Side-chain changes in a minibinder against an Omnitrophica response regulator

The target is a two-component system response regulator from an Omnitrophica bacterium, possibly a single domain of it.

Target sequence: MLMNGDVKKAKISVIDDEKDLVEALKDFLEPRNFTVSFAYDGRSGLEIIRKEKPDVVLLDIAMPDIDGRDVLVELKNNDDTKDIPVIMLTCKSAQVEIDYGMELGASAYITKPYESPHLLRQIAHVLDEKRSEDFKEKQ

The 65-residue starting binder: SGLFRERLRGMSREELRRAREELADAFGDFLFEQYQRPERPIDREAFRYFDEFFSEFEEELRRLQ

Predicted structure:
């Protein structure tokens, strides 16, 4: 007999220096039963990700202190965070740049501008993939 | 389905965006419900159904640009 303890909301960390974008994402996601944490630069982003252990990270490349791709590499090189799926958000749409981010371990790549329902769809795909992998490991 | 696609073709751009917002709300509720039961497999048929509807809205909105 399994004990079910906690109400669970998927946890999303948003790392992007554009404050208006972050606020819009919170306003879109929180009513849809996500828990959202955020940071406006790469260093604070790494700290909040380690603290919150989110289910998905939304990560901008162009930040004032650290390139988001370097943040991605750091996350993937740490056992505590390497399994957290990362969706890169960027104005860079060249296929070479997208391929590079995917080689570094990104789970998806979304170019700006995007519409919030499209982002929700991508978040859902990433969560579904992660949950399916977790379910298989417990078999 | 072909009937669903025909309905979308009859909608204005504003109607399509509004309907997509309603779908996003329903999808959020679905995902929340699935997350309450981590010991059960996700309902993949329902997930695919939502995903297909999103795809149809996005395709039709693109056509109306």
């Amino acid at each position: 007999m399994l004990m079910n303890g906690d109400v669970k909301k998927a946890k999303i960390s948003v790392i992007d220096d554009e404050k208006d974008l972050v606020e819009a994402l919170k306003d879109f996601l929180e009513p849809r039963n996500f828990t959202v944490s955020f940071a406006y630069d790469g260093r604070s982003g790494l700290e909040i990700i380690r603290k919150e252990k989110p289910d998905v990270v939304l990560l901008d490349i162009a930040m004032p202190d650290i390139d988001g791709r370097d943040v991605l590499v750091e996350l993937k090189n740490n056992d505590d965070t390497k399994d957290i799926p990362v969706i890169m958000l960027t104005c860079k749409s060249a296929q070479v740049e997208i391929d590079y981010g995917m080689e570094l371990g990104a789970s998806a790549y979304i170019t700006k501008p995007y519409e919030s329902p499209h982002l929700l769809r991508q978040i859902a795909h990433v969560l579904d993939e992660k949950r399916s992998e977790d379910f298989k490991e417990k078999q | 389905s072909g009937l669903f696609r025909e309905r979308l073709r009859g909608m204005s751009r504003e109607e399509l965006r509004r309907a997509r917002e309603e779908l996003a709300d329903a999808f959020g509720d679905f995902l929340f419900e699935q997350y309450q039961r981590p010991e059960r497999p996700i309902d993949r048929e329902a997930f695919r159904y939502f995903d297909e509807f999103f795809s149809e809205f996005e395709e039709e909105l693109r056509r109306l640009q």

The site centers on a helical stretch of the target, where nonpolar P117, L120, A124 and F135 lie among polar R121, H125, D128 and R131. Beside it are target loops carrying K8, K9, R32 and N33. The binder approaches with its second and third helices and the loop between them. All structures and outcomes here come from computational prediction, and no binding was measured.

1. With E39Y, predicted binding is stronger. In the binder's loop, glutamate only grazes target F135, whereas tyrosine lies against target R131, S132 and F135. The broad ring probably helps by covering both the phenylalanine and the arginine side chain. This variant becomes the running best.

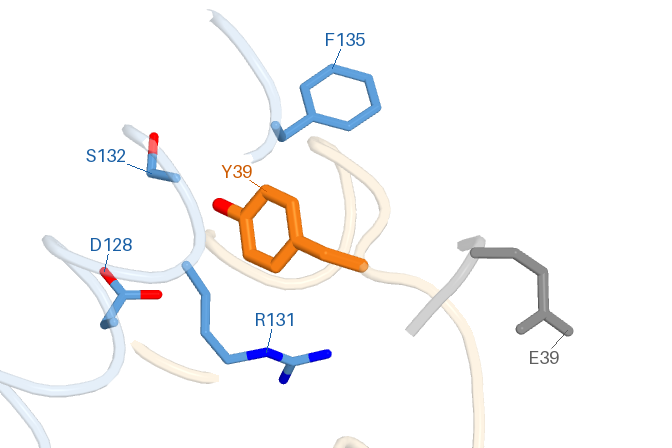
Binder change E39Y near target D128, R131, S132 and F135, with the old binder laid onto the new pose, the old side chain gray, the new one orange and target residues blue. Each close-up shows one of several predicted models, with close polar atoms joined by dashes; a bond that most other predictions lack is treated as absent in the text.

2. The variant carrying D25L and R44S is predicted to bind more weakly and is set aside. On binder helix 2, leucine still touches target R32 but cannot keep the aspartate's salt bridge. On helix 3, serine replaces the arginine's salt bridges to target D128 and E129 with a hydrogen bond to D128. Either loss of charge pairing could be responsible.

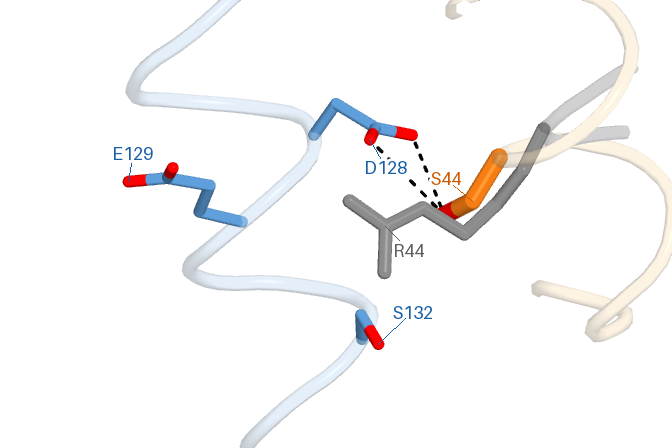
Binder change R44S with target D128, E129 and S132.

3. Y35F with D51F ranks far worse, and the model cannot place the binder reliably. In the running best, binder Y35 rests against target K9, A10 and R131, while binder D51 forms a salt bridge with R121 and a hydrogen bond with H125. Both changes strip away polar groups, though their effects cannot be separated. Neither is kept.

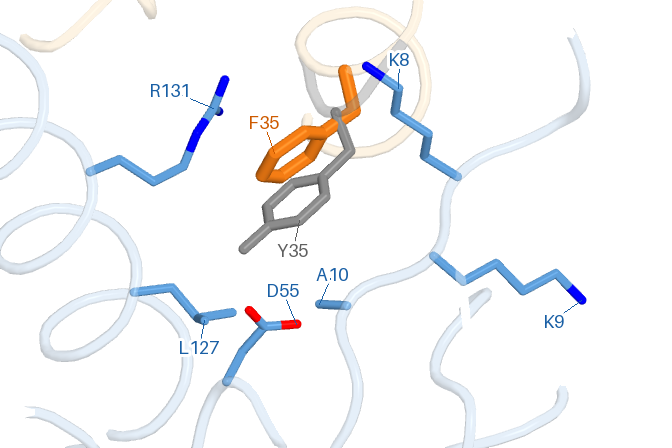
Binder change Y35F, laid onto the earlier pose, near target K9, A10, D55 and R131.

4. R20M and F54N leave predicted binding about the same, so the running best stands. Methionine keeps the contact with target P117 but gives up the salt bridge to E115. Asparagine loses the phenylalanine's contact with P117 and hardly reaches R121. New contacts from binder A24, F27 and E58 may offset these losses.

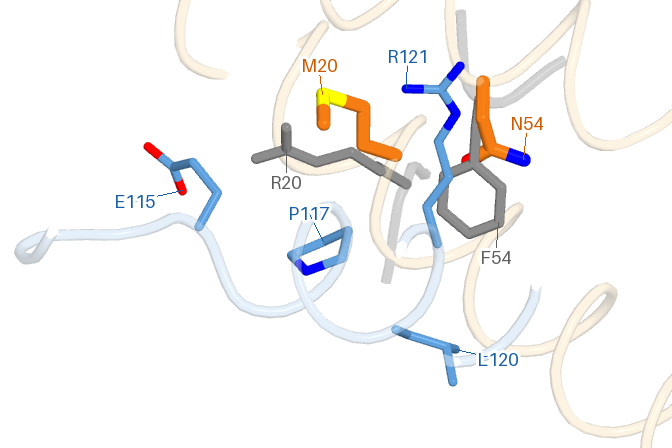
Binder changes R20M and F54N with target E115, P117, L120 and R121.

5. Combining E21V, G28E and P38W makes predicted binding far weaker, with no dependable placement, and all are discarded. Valine cannot keep binder E21's salt bridge to target R32. Binder G28 and P38 only brush target R32 and R131, respectively, but glycine may leave room that glutamate would crowd, and proline may shape the loop.

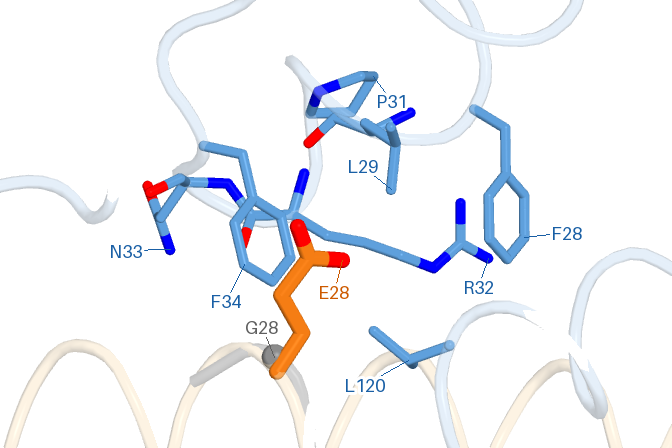
Binder change G28E, laid onto the earlier pose, near target F28, R32, N33 and F34.

6. E21W, Y39L and E58M together rank far worse and are dropped. The binding mode is uncertain, so only the old contacts are informative. The changes remove the acids paired with target R32 and R121, the hydrogen bond to H118, and the ring covering R131 and F135. No single cause can be picked out.

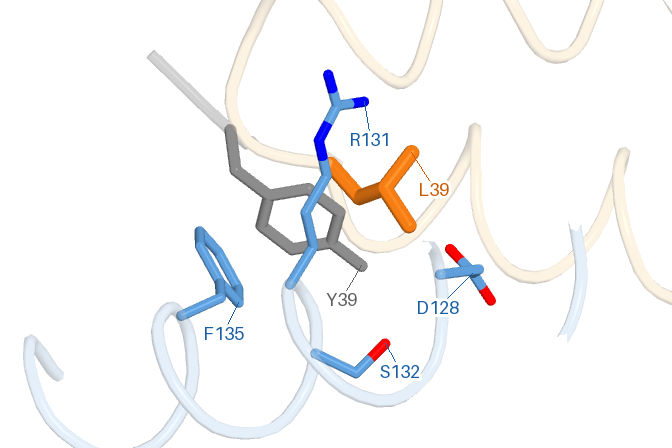
Binder change Y39L with target D128, R131, S132 and F135.

7. On its own, R20Q is predicted to bind more weakly, and the running best is retained. Glutamine still meets target P117, but the salt bridge to E115 disappears, and binder Y39 loses contact with target R131 and S132. Charge may contribute, although the methionine variant lost the same bridge with no net cost.

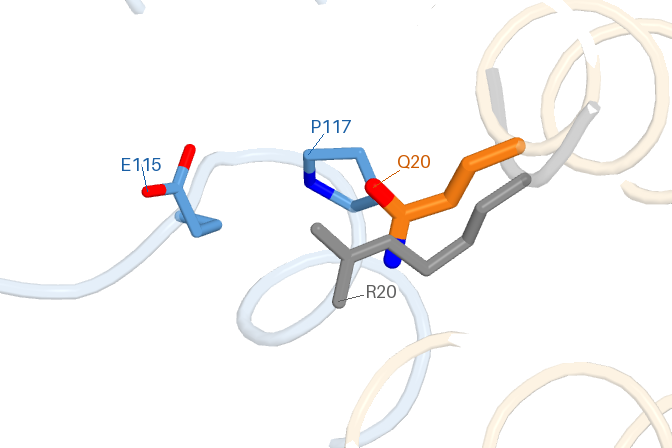
Binder change R20Q with target E115 and P117.

8. For Y35K with F47L, predicted binding is far weaker and no reliable complex emerges. Lysine would bring positive charge near target K9 and R131. Leucine would shrink the side chain that spans target A124, H125 and D128. Repulsion and poorer coverage are both plausible, and the binder keeps its aromatic residues.

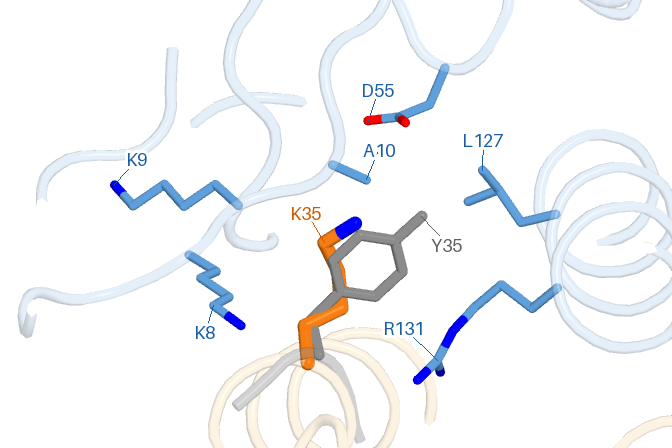
Binder change Y35K, laid onto the earlier pose, near target K8, K9, D55 and R131.

9. The variant with G28D, P41W and S55E ranks far worse, leaving the running best in place. Its position on the target is unresolved. Previously, binder P41 sat against target F135, while binder G28 and S55 had only marginal contacts. A side chain at 28 may again be hard to accommodate, or tryptophan may disturb the loop.

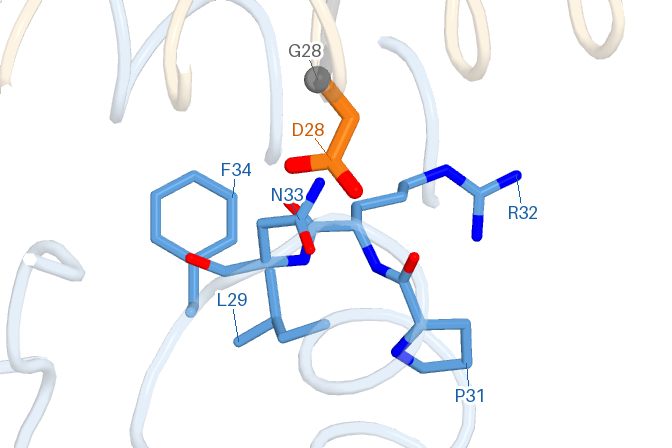
Binder change G28D, laid onto the earlier pose, near target P31, R32, N33 and F34.

10. E21D, R44Q and S55D give a variant predicted to bind more tightly, and all are carried forward. Binder D55 gains a salt bridge to target R121, which serine scarcely reached. Binder Q44 gives up the arginine's salt bridges but hydrogen-bonds to target D128 and removes a positive charge near K136. Binder D21 loses the bridge to target R32. The new pairing with R121 may outweigh the losses, but it is not tested alone.

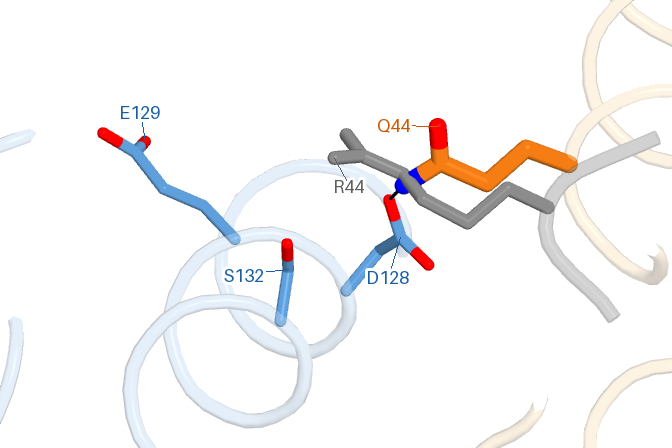
Binder change R44Q with target D128, E129 and S132.

11. With Q36L, P38H and E58S, predicted binding is far weaker, and the variant is rejected. No trustworthy arrangement is found. Binder Q36 had touched target L2 and K8 and hydrogen-bonded to the K8 backbone, a bond that a leucine side chain cannot make. Binder P38 and E58 had little contact here, though losing proline could alter the loop.

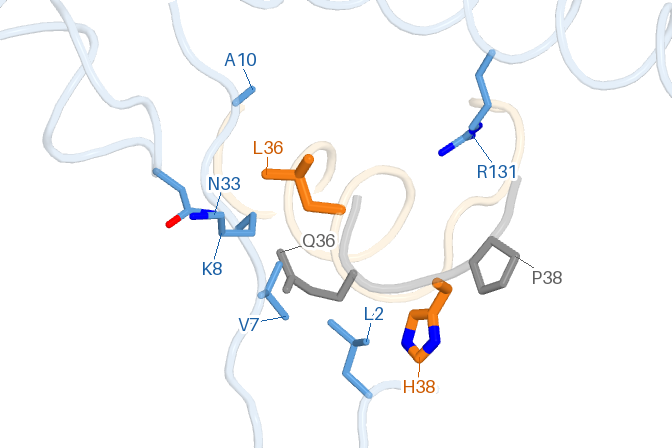
Binder changes Q36L and P38H with target L2, K8, N33 and R131.

12. R20Q paired with A24M ranks better and becomes the running best. Glutamine again gives up the salt bridge to target E115. Where alanine touched only target P117, methionine reaches F28, S116, P117 and L120, filling a largely nonpolar patch. Since R20Q alone ranked worse in an earlier background, methionine is the likelier source of the gain.

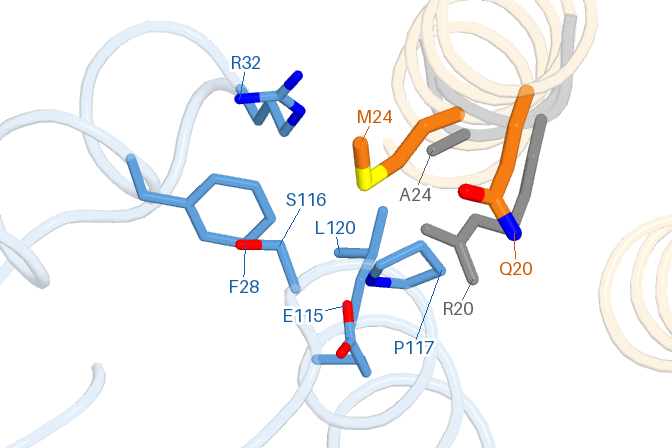
Binder changes A24M and R20Q with target F28, E115, S116, P117 and L120.

13. The combination of Q20F, Y35R and Y39E is predicted to bind far more weakly and is not kept. Binder F20 simply preserves the contact with target P117. Binder R35 turns the tyrosine's hydrogen bond to target D55 into a salt bridge, but loses R131 and sits beside positive K8 and K9. Binder E39 gives up most of the ring's contacts. A new salt bridge does not guarantee a better prediction.

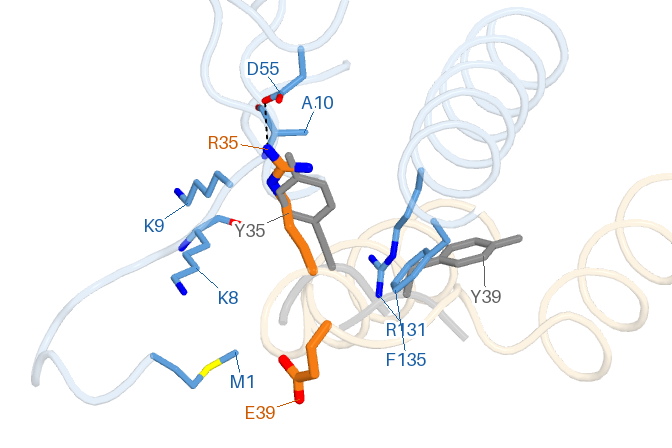
Binder changes Y35R and Y39E with target K8, K9, D55, R131 and F135.

14. After M24E and Q34N, predicted binding is essentially unchanged, and the running best stays. Glutamate loses target L120 but keeps F28 and P117, adding a salt bridge to R32 and a hydrogen bond to S116. Asparagine at 34 loses the backbone hydrogen bond with target R131. Position 24 thus seems to accept a long side chain of either polarity.

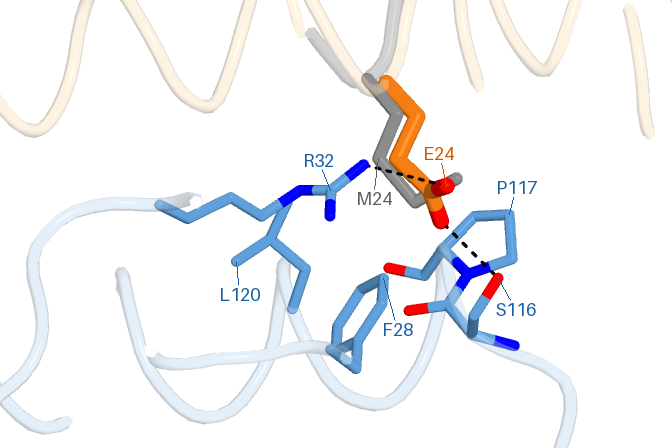
Binder change M24E with target F28, R32, S116, P117 and L120.

15. F32L with Y39D is predicted to bind more tightly, and both changes are adopted. Leucine keeps the phenylalanine's contacts with target V7 and N33 and adds L2 and K9. Binder G28 and D29 also gain hydrogen bonds to target N33, suggesting that the smaller side chain lets helix 2 settle more snugly. Aspartate at 39 only skims target F135, so the tyrosine is dispensable in this setting. Neither change is isolated.

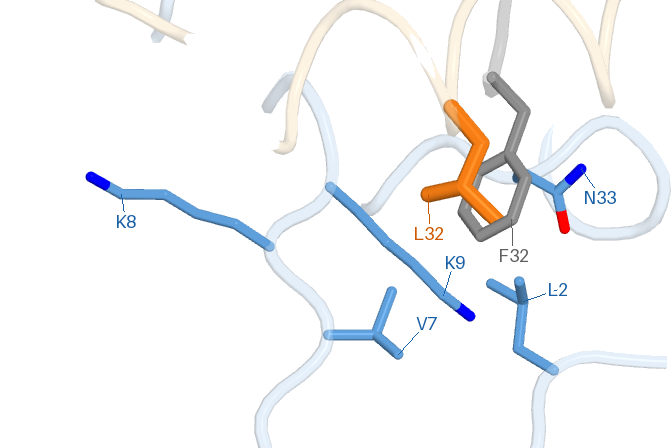
Binder change F32L with target L2, V7, K9 and N33.

16. Y35G, I42T and D51L rank worse as a set and are left behind. Glycine loses the tyrosine's contacts with target K9 and A10 and its hydrogen bond to target D55. Threonine gains a hydrogen bond to target D128. Leucine still touches target R121 but forfeits the salt bridge and the hydrogen bond to H125. The losses probably outweigh the gain.

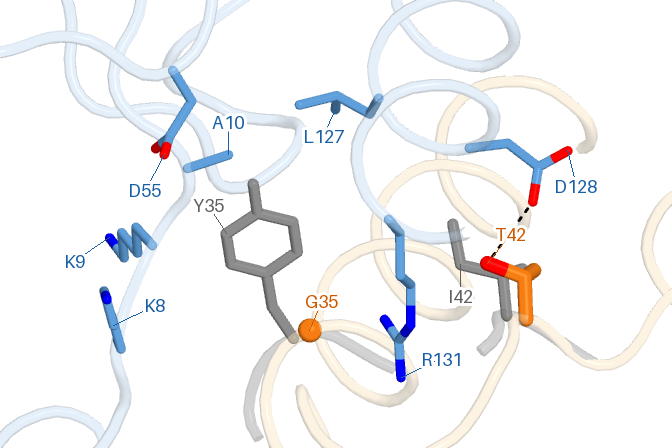
Binder changes Y35G and I42T with target K9, A10, D55 and D128.

17. Predicted binding is far weaker for Y35I with Q36M, and the running best is unchanged. The model finds no convincing fit. These nonpolar side chains cannot reproduce the hydrogen bonds from binder Y35 to target D55 and from binder Q36 to the target K8 backbone, which may anchor this end of helix 2.

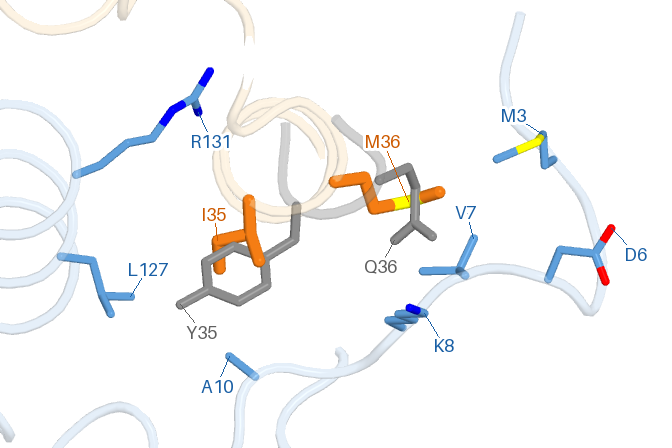
Binder changes Y35I and Q36M with target V7, K8, A10 and R131.

The best design overall is the variant from trial 15, which ranks far better than the start and has a confidently predicted interface. It carries R20Q, E21D, A24M, F32L, E39D, R44Q and S55D.

Final sequence: SGLFRERLRGMSREELRRAQDELMDAFGDFLLEQYQRPDRPIDQEAFRYFDEFFDEFEEELRRLQ

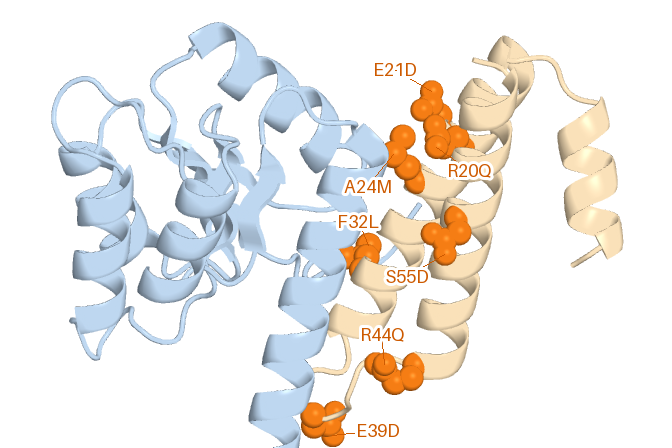
The whole final complex, with the target pale blue, the binder pale orange and side chains that differ from the start as orange spheres.

Against this target, the predictions favor a nonpolar center with well-matched polar groups around it. On binder helix 2, a long side chain such as methionine at 24 covers target F28, P117 and L120, and leucine at 32 fits against target L2, V7 and K9. Binder F27, L31 and F47 surround target A124, though their individual contributions are untested.

The favored polar contacts are acids at binder 51, 55 and 58 facing target R121, an acid at 25 facing target R32, and a hydrogen-bonding side chain at 44 for target D128. Tyrosine at binder 35 and glutamine at 36 bond to target D55 and the K8 backbone, while the binder's loop makes backbone hydrogen bonds with target R131. Binder positions 20 and 39 depend more on context.

The predictions argue against replacing binder Y35 or Q36, making D51 nonpolar, putting an acid in place of G28, or removing the loop prolines at 38 and 41. Every variant that did so ranked worse or far worse, but each carried other changes too, so these cautions do not establish the cost of any single residue.